Researcher: The target is a putative transcriptional regulator from Nitrososphaerota, with this sequence: METEFEKEARTRNHVECQVDEIWSVLGKTWALLILKKLSESKSTRFNEIKKAIPMISNTVLSERLRDLEDNGLITKKIYAQVPIRVEYSITKHTQDLGKILRHLDKWVEQRKKPTKKR

The starting design is a 66-residue minibinder: SLTPAERRNTLDRQIDYFKREADRSDSPRIKRLARLTLAARRAGDTRRATRAFLYLFFALLEEAQQ

Structure prediction before any mutation:
Amino acid sequence: METEFEKEARTRNHVECQVDEIWSVLGKTWALLILKKLSESKSTRFNEIKKAIPMISNTVLSERLRDLEDNGLITKKIYAQVPIRVEYSITKHTQDLGKILRHLDKWVEQRKKPTKKR
Amino acid sequence: SLTPAERRNTLDRQIDYFKREADRSDSPRIKRLARLTLAARRAGDTRRATRAFLYLFFALLEEAQQ
């Protein structure tokens, strides 16, 4: 039987795992350069990303795009046409992350401010 | 698939790429984040360097959108 403490620990670990997963995805090879390229246009095709990062393989690019999409950092849009067109975009959440991190920096700095002058 | 050494080298290339943008910024916060990233890299502290670099990247991204 699971105790109340064990339930709370499991819940906390789930939230921490999701945050750690996002940071792990962002720290993978090429992930931030992909996001940079996607930030420069409203939408971007697979081969346009490859041209911006010529050292990346198709396999790695596909893997990074899947990881980014699975974590809500980009969206993939498929246009039903001939040939099928696939485009990638950064999400509003990704664009907002910079503001969130800046506000966190301010909060941490303000908390550490000394209360007396020297 | 990349070895651990190849992954570290690729991170270093990304840091160097974005340092050029940081050098052109007038933002004291961006300049500080760049210094912290480079200091952590020099110390061999990959975890701190990665975290500082993520903050630097998103600060640069936010600046570019203004």
């Amino acid at each position: 039987m699971e105790t109340e403490f064990e339930k709370e620990a499991r819940t906390r670990n789930h939230v921490e795992c999701q945050v750690d997963e996002i940071w792990s995805v962002l720290g993978k090879t090429w992930a931030l350069l992909i996001l940079k390229k996607l930030s420069e246009s409203k939408s971007t095709r697979f081969n346009e990303i490859k041209k911006a990062i010529p050292m990346i393989s198709n396999t790695v690019l596909s893997e990074r795009l899947r990881d980014l999409e699975d974590n809500g950092l980009i969206t993939k849009k498929i246009y039903a046409q001939v040939p099928i067109r696939v485009e990638y975009s950064i999400t509003k959440h990704t664009q907002d992350l910079g503001k969130i991190l800046r506000h966190l920096d301010k909060w941490v700095e303000q908390r550490k401010k000394p209360t007396k002058k020297r | 698939s990349l070895t651990p050494a190849e992954r570290r080298n690729t991170l270093d290339r990304q840091i160097d790429y974005f340092k050029r943008e940081a050098d052109r910024s007038d933002s004291p916060r961006i300049k500080r984040l760049a210094r912290l990233t480079l200091a952590a890299r020099r110390a061999g502290d990959t975890r701190r360097a990665t975290r500082a670099f993520l903050y630097l990247f998103f600060a640069l991204l936010e600046e570019a959108q203004q």

How does it sit on the target?

Modeller: All the structures and binding effects here come from computation, not measurement. The binder's third helix lays F53, L54, Y55, F57 and F58 against a hydrophobic surface that includes target W23, L26, L32, L35, L97 and L101. Its first helix covers target T29, W30, L33 and K36. Salt bridges link binder E21 to target K36, binder R29 to target D105, and binder E62 to target R102. This design is our first incumbent, the best so far, on which each mutant is built and against which it is judged.

Researcher: What does L54→P do in the third helix?

Modeller: Predicted affinity is lower. The leucine rests against target W23, L26 and L32, whereas the proline mutant has no reliable placement. Proline lacks the backbone NH that a helix uses, so it probably disturbs the helix as well as the packing.

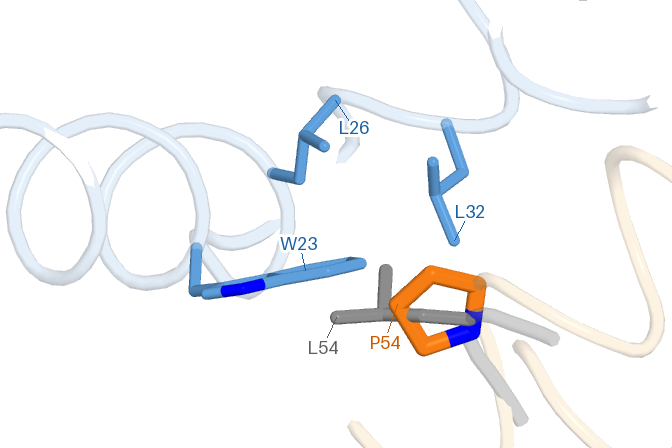
L54→P overlaid on the earlier pose near target W23, L26 and L32, with the old side chain gray, the new one orange and target residues blue. The close-ups each come from a single predicted structure, whose polar contacts are dashed; the text follows the consensus of the predictions, so the two can differ.

Researcher: And E62→R, further along that helix?

Modeller: The predicted effect is negative. The glutamate lies against target K99 and pairs with R102. Arginine brings a positive charge to those basic residues, which may be why no convincing complex emerges.

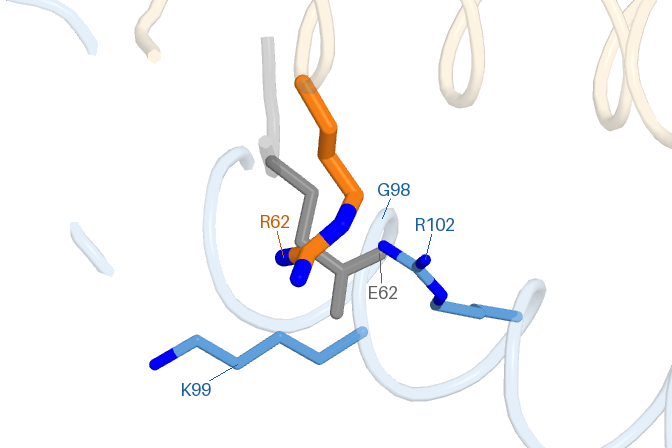
E62→R beside target G98, K99 and R102.

Researcher: How about R7→T + Q65→T, near opposite ends of the binder?

Modeller: Predicted affinity is about the same, so the incumbent stays. Binder position 7 only grazes target T29 with either side chain, and position 65 gives up a faint touch on target I90 and Q95. Little seems to depend on those contacts.

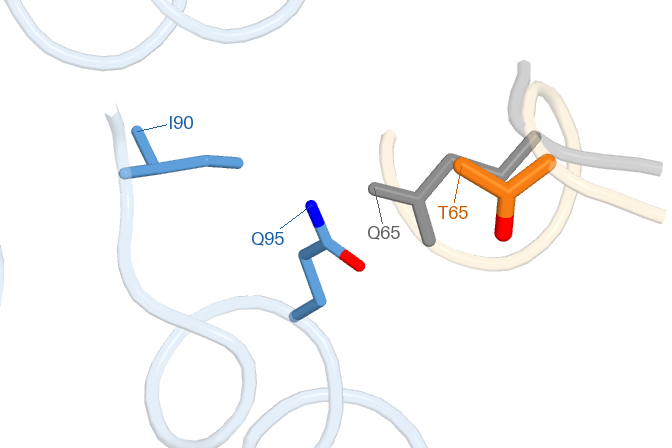
Q65→T near target I90 and Q95.

Researcher: What happens with F58→E + E62→Q in the third helix?

Modeller: The pair is computed to be unfavorable, and the binding pose becomes uncertain. Binder F58 nestles among target L26, L97, G98 and L101, where a charge should be costly to bury. Neutral glutamine also cannot keep the salt bridge to target R102. Either mutation could be responsible, or both.

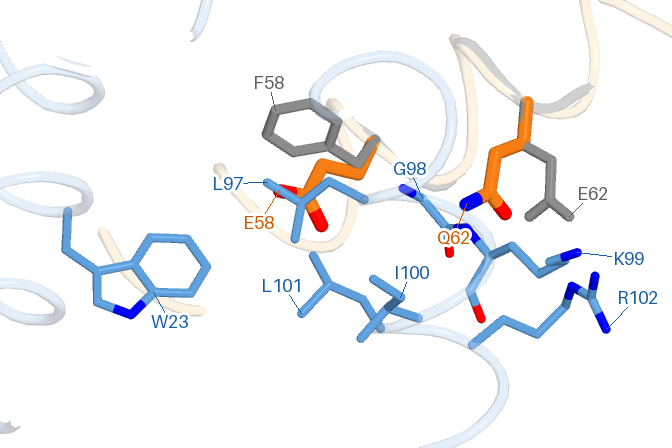
F58→E + E62→Q overlaid on the earlier pose, with target W23 and L97 through R102.

Researcher: What about F18→Y + Q65→I, in the first and third helices?

Modeller: Predicted affinity is lower. In the incumbent, F18 leans on target L33 and K36, while Q65 brushes target I90 and Q95. The mutant cannot be placed with confidence. The added hydroxyl may fit poorly, but its effect cannot be separated from the isoleucine's.

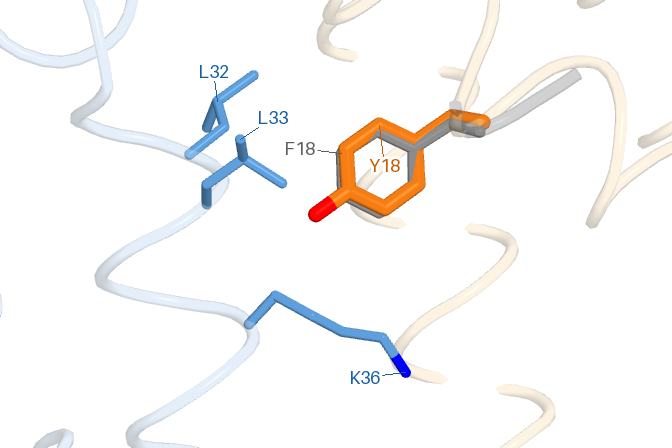
F18→Y overlaid on the earlier pose beside target L32, L33 and K36.

Researcher: And R13→T + Y17→H, both in the first helix?

Modeller: The predicted effect is positive, and this mutant becomes the incumbent. Binder position 13 has no stable contact before or after, and histidine meets target L33 as tyrosine does. The contacts therefore explain neither the gain nor which mutation supplies it.

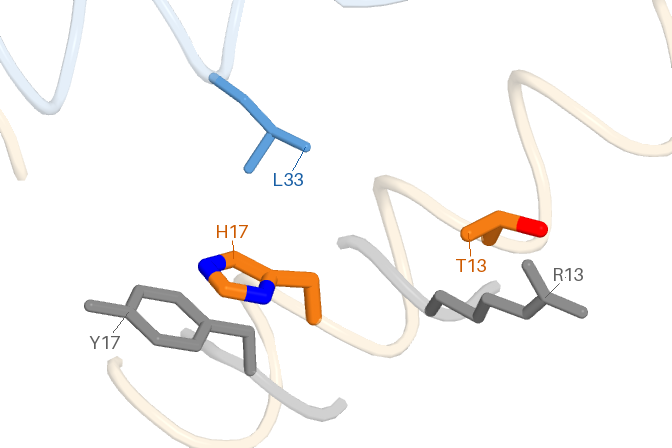
R13→T + Y17→H with target L33.

Researcher: What does L54→I do?

Modeller: Predicted affinity is higher, and the isoleucine is carried forward. In the incumbent, leucine touches target W23 and L32, while isoleucine touches W23 and L26. Elsewhere, binder Q14 gains contact with target W30, and binder R51 and Y55 with target W23. Moving the branch closer to the backbone keeps the hydrophobic bulk and may let the neighbors settle more snugly.

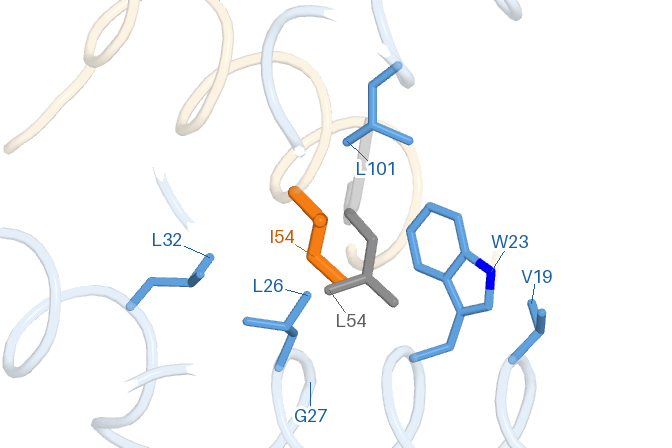
L54→I among target V19, W23, L26, G27, L32 and L101.

Researcher: How does F58→Q fare on its own?

Modeller: It is computed to be strongly unfavorable. The phenyl ring occupies a site lined by target L26, T94, L97, G98 and L101, and glutamine leaves no dependable pose. Together with the earlier glutamate mutant, this suggests that the site is unsuited to polar side chains, charged or not.

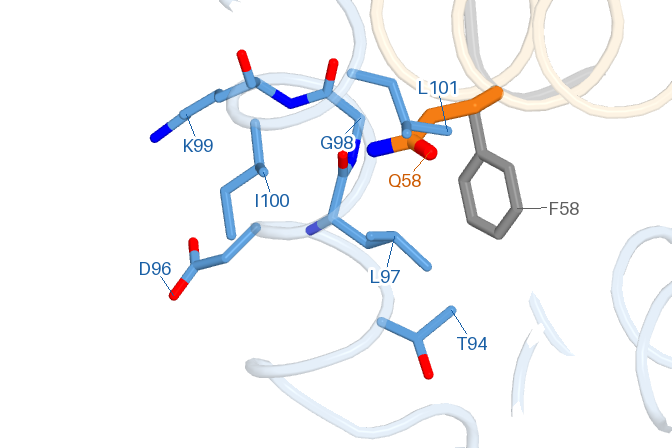
F58→Q overlaid on the earlier pose, with target T94 and D96 through L101.

Researcher: And I54→V?

Modeller: The predicted effect is negative. Valine still reaches target W23 and L26, and binder Y55 even gains contact with target D105. Being a carbon smaller, valine may fill the space less well in this design, though the contacts alone do not show why it loses.

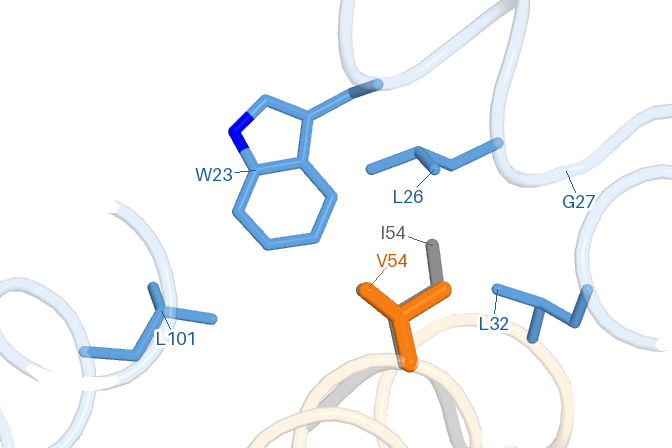
I54→V among target W23, L26, G27, L32 and L101.

Researcher: What comes of T50→H + F53→Y in the third helix?

Modeller: Predicted affinity is lower. Histidine keeps threonine's contact with target G27 and adds a hydrogen bond to its backbone, while tyrosine stays on target L32. Extra bulk or polarity at either position could outweigh the new bond.

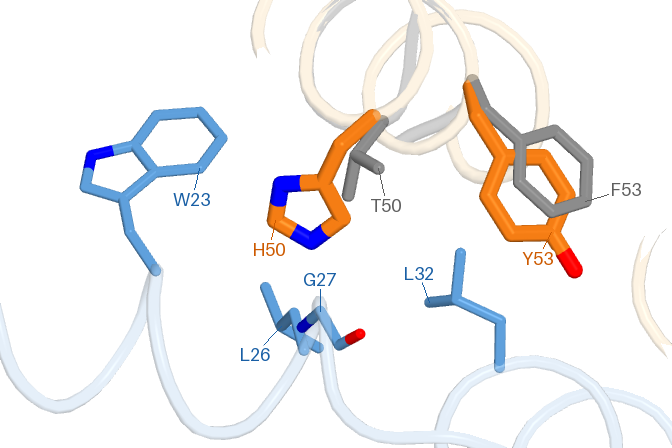
T50→H + F53→Y near target W23, L26, G27 and L32.

Researcher: What about Q14→L in the first helix?

Modeller: Predicted affinity is much lower. The glutamine sits against target W30 and L33, and with leucine the binder finds no well-defined position. Those neighbors are hydrophobic, but their backbone offers polar groups, so the amide may be making hydrogen bonds that leucine cannot.

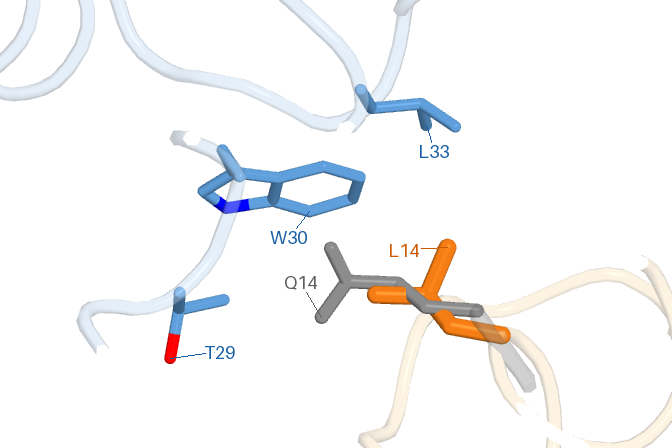
Q14→L beside target T29, W30 and L33.

Researcher: And F53→L in the third helix?

Modeller: The predicted effect is strongly positive, making this the new incumbent. Both side chains contact target L32. The additions appear elsewhere, with binder L2 and R7 settling on target T29 and binder T13 on target W30. Plausibly, a smaller hydrophobic side chain lets the first helix approach that target loop more closely.

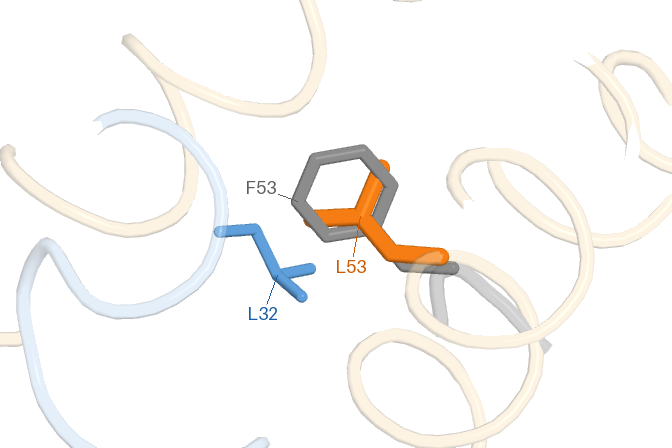
F53→L next to target L32.

Researcher: What does N9→I do in the first helix?

Modeller: The predicted effect is neutral, and the mutation is not kept. Neither side chain has a lasting contact with the target, so the added hydrophobic surface apparently has nothing there to cover.

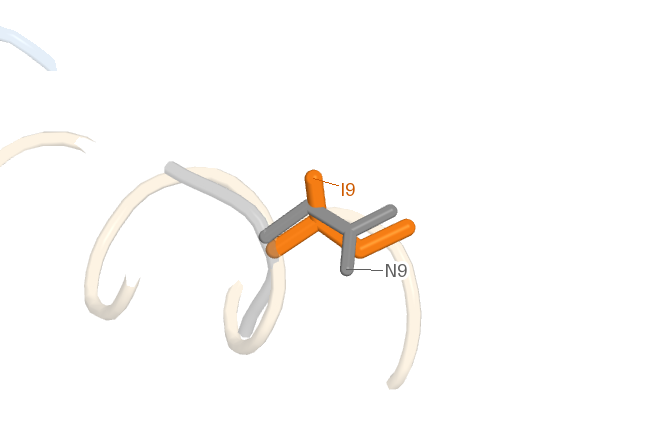
N9→I, with no target residue near enough to be drawn.

Researcher: How about R7→N + R29→W, in the first and second helices?

Modeller: This combination is computed to be unfavorable. Asparagine only skims target T29, where binder R7 now rests. Tryptophan keeps binder R29's contacts with target R102 and D105, but a hydrogen bond replaces the salt bridge to D105. Both the looser loop contact and the lost charge pairing could contribute.

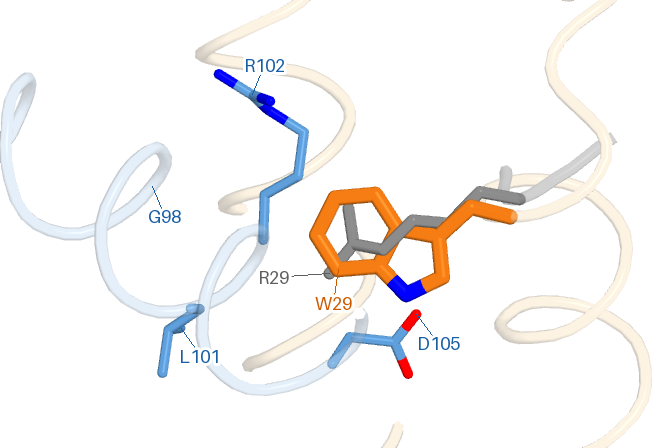
R29→W near target G98, L101, R102 and D105.

Researcher: And T10→S + I54→V, in the first and third helices?

Modeller: Predicted affinity is essentially unchanged, so the incumbent stands. Serine keeps the contacts with target T29 and W30 and adds a hydrogen bond to the W30 backbone. Valine touches target W23, L26 and L32, as isoleucine now does, and binder L2 reaches target V60. Valine alone is unfavorable in the earlier design, so either serine compensates or the design with L53 tolerates valine better.

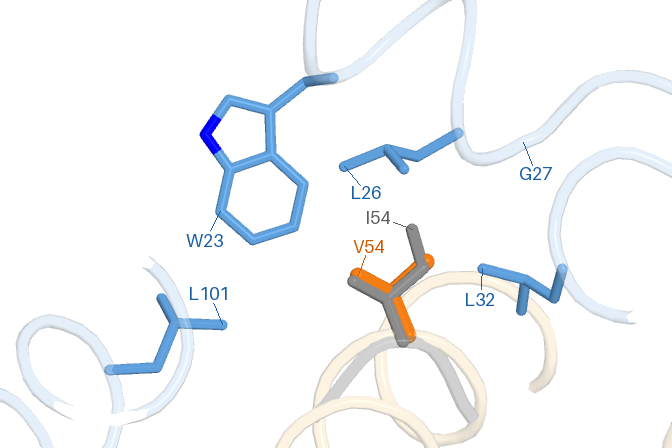
I54→V with target W23, L26, G27, L32 and L101.

Researcher: What happens with H17→Y, restoring the starting residue?

Modeller: It is computed to be about neutral, and histidine stays. Tyrosine keeps the contact with target L33, extends to K36 and K37, and hydrogen-bonds to K37, all without a clear benefit. This hints that R13→T matters more in the earlier pair, although the surrounding design has since changed.

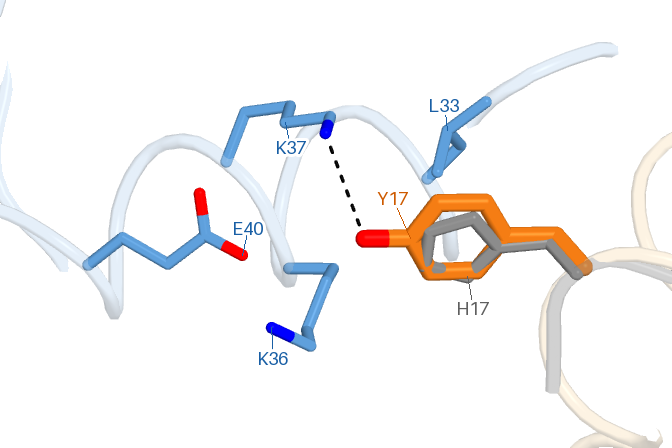
H17→Y beside target L33, K36, K37 and E40.

Researcher: What about R51→M in the third helix?

Modeller: Predicted affinity holds level, and arginine remains. Either side chain lies against target W23, although binder Y55 loses its own contact with W23 in the mutant. The charge at binder position 51 seems dispensable.

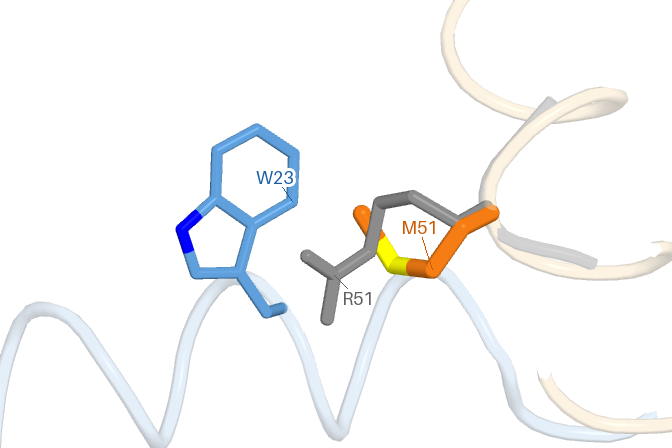
R51→M next to target W23.

Researcher: And Y55→F, a turn further on?

Modeller: The predicted effect is negligible, so tyrosine is retained. Both rings contact target W23 and L101, and phenylalanine also touches D105. The hydroxyl appears to add little.

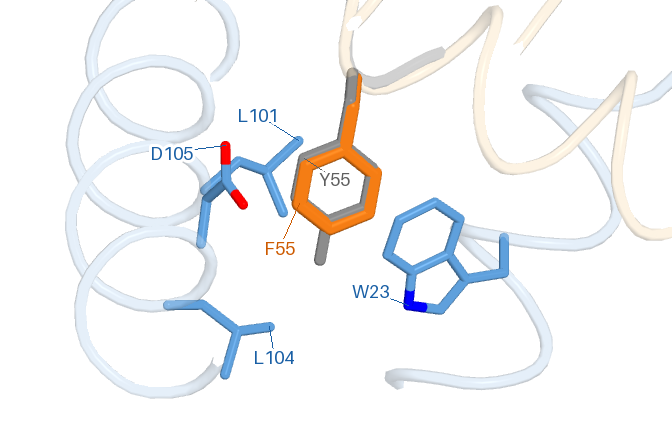
Y55→F among target W23, L101, L104 and D105.

Researcher: Which design comes out best overall?

Modeller: The incumbent carrying R13→T + Y17→H + F53→L + I54→L's reverse, that is, L54→I. It has much higher predicted affinity than the start and a confidently modelled interface. Its sequence is: SLTPAERRNTLDTQIDHFKREADRSDSPRIKRLARLTLAARRAGDTRRATRALIYLFFALLEEAQQ

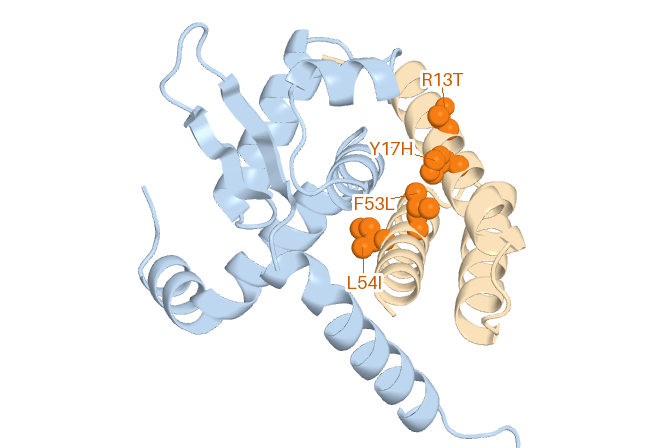
The final complex, with the target pale blue, the binder pale orange and the side chains that differ from the start as orange spheres.

Researcher: What does this target want from a binder?

Modeller: The predictions favor a hydrophobic third helix with carefully matched shapes. That means leucine at binder position 53 against target L32, isoleucine at 54 against target W23, L26 and L32, and phenylalanine at 58 in the site around target L97 and L101. Either tyrosine or phenylalanine serves at 55. Binder F57 covers target L32, L35 and K36, though no mutant tests it.

Around that core, they favor polar partners. In the final model, binder Q14 hydrogen-bonds to the backbone of target L32 and L33. Acidic binder E21 and E62 pair with target K36 and R102, respectively, and basic binder R29 and R32 pair with target D105.

They disfavor proline at binder position 54, a polar residue at 58, leucine at 14 and a positive charge at 62. An extra contact or hydrogen bond does not by itself raise predicted affinity, and the fit of the whole interface appears to matter more.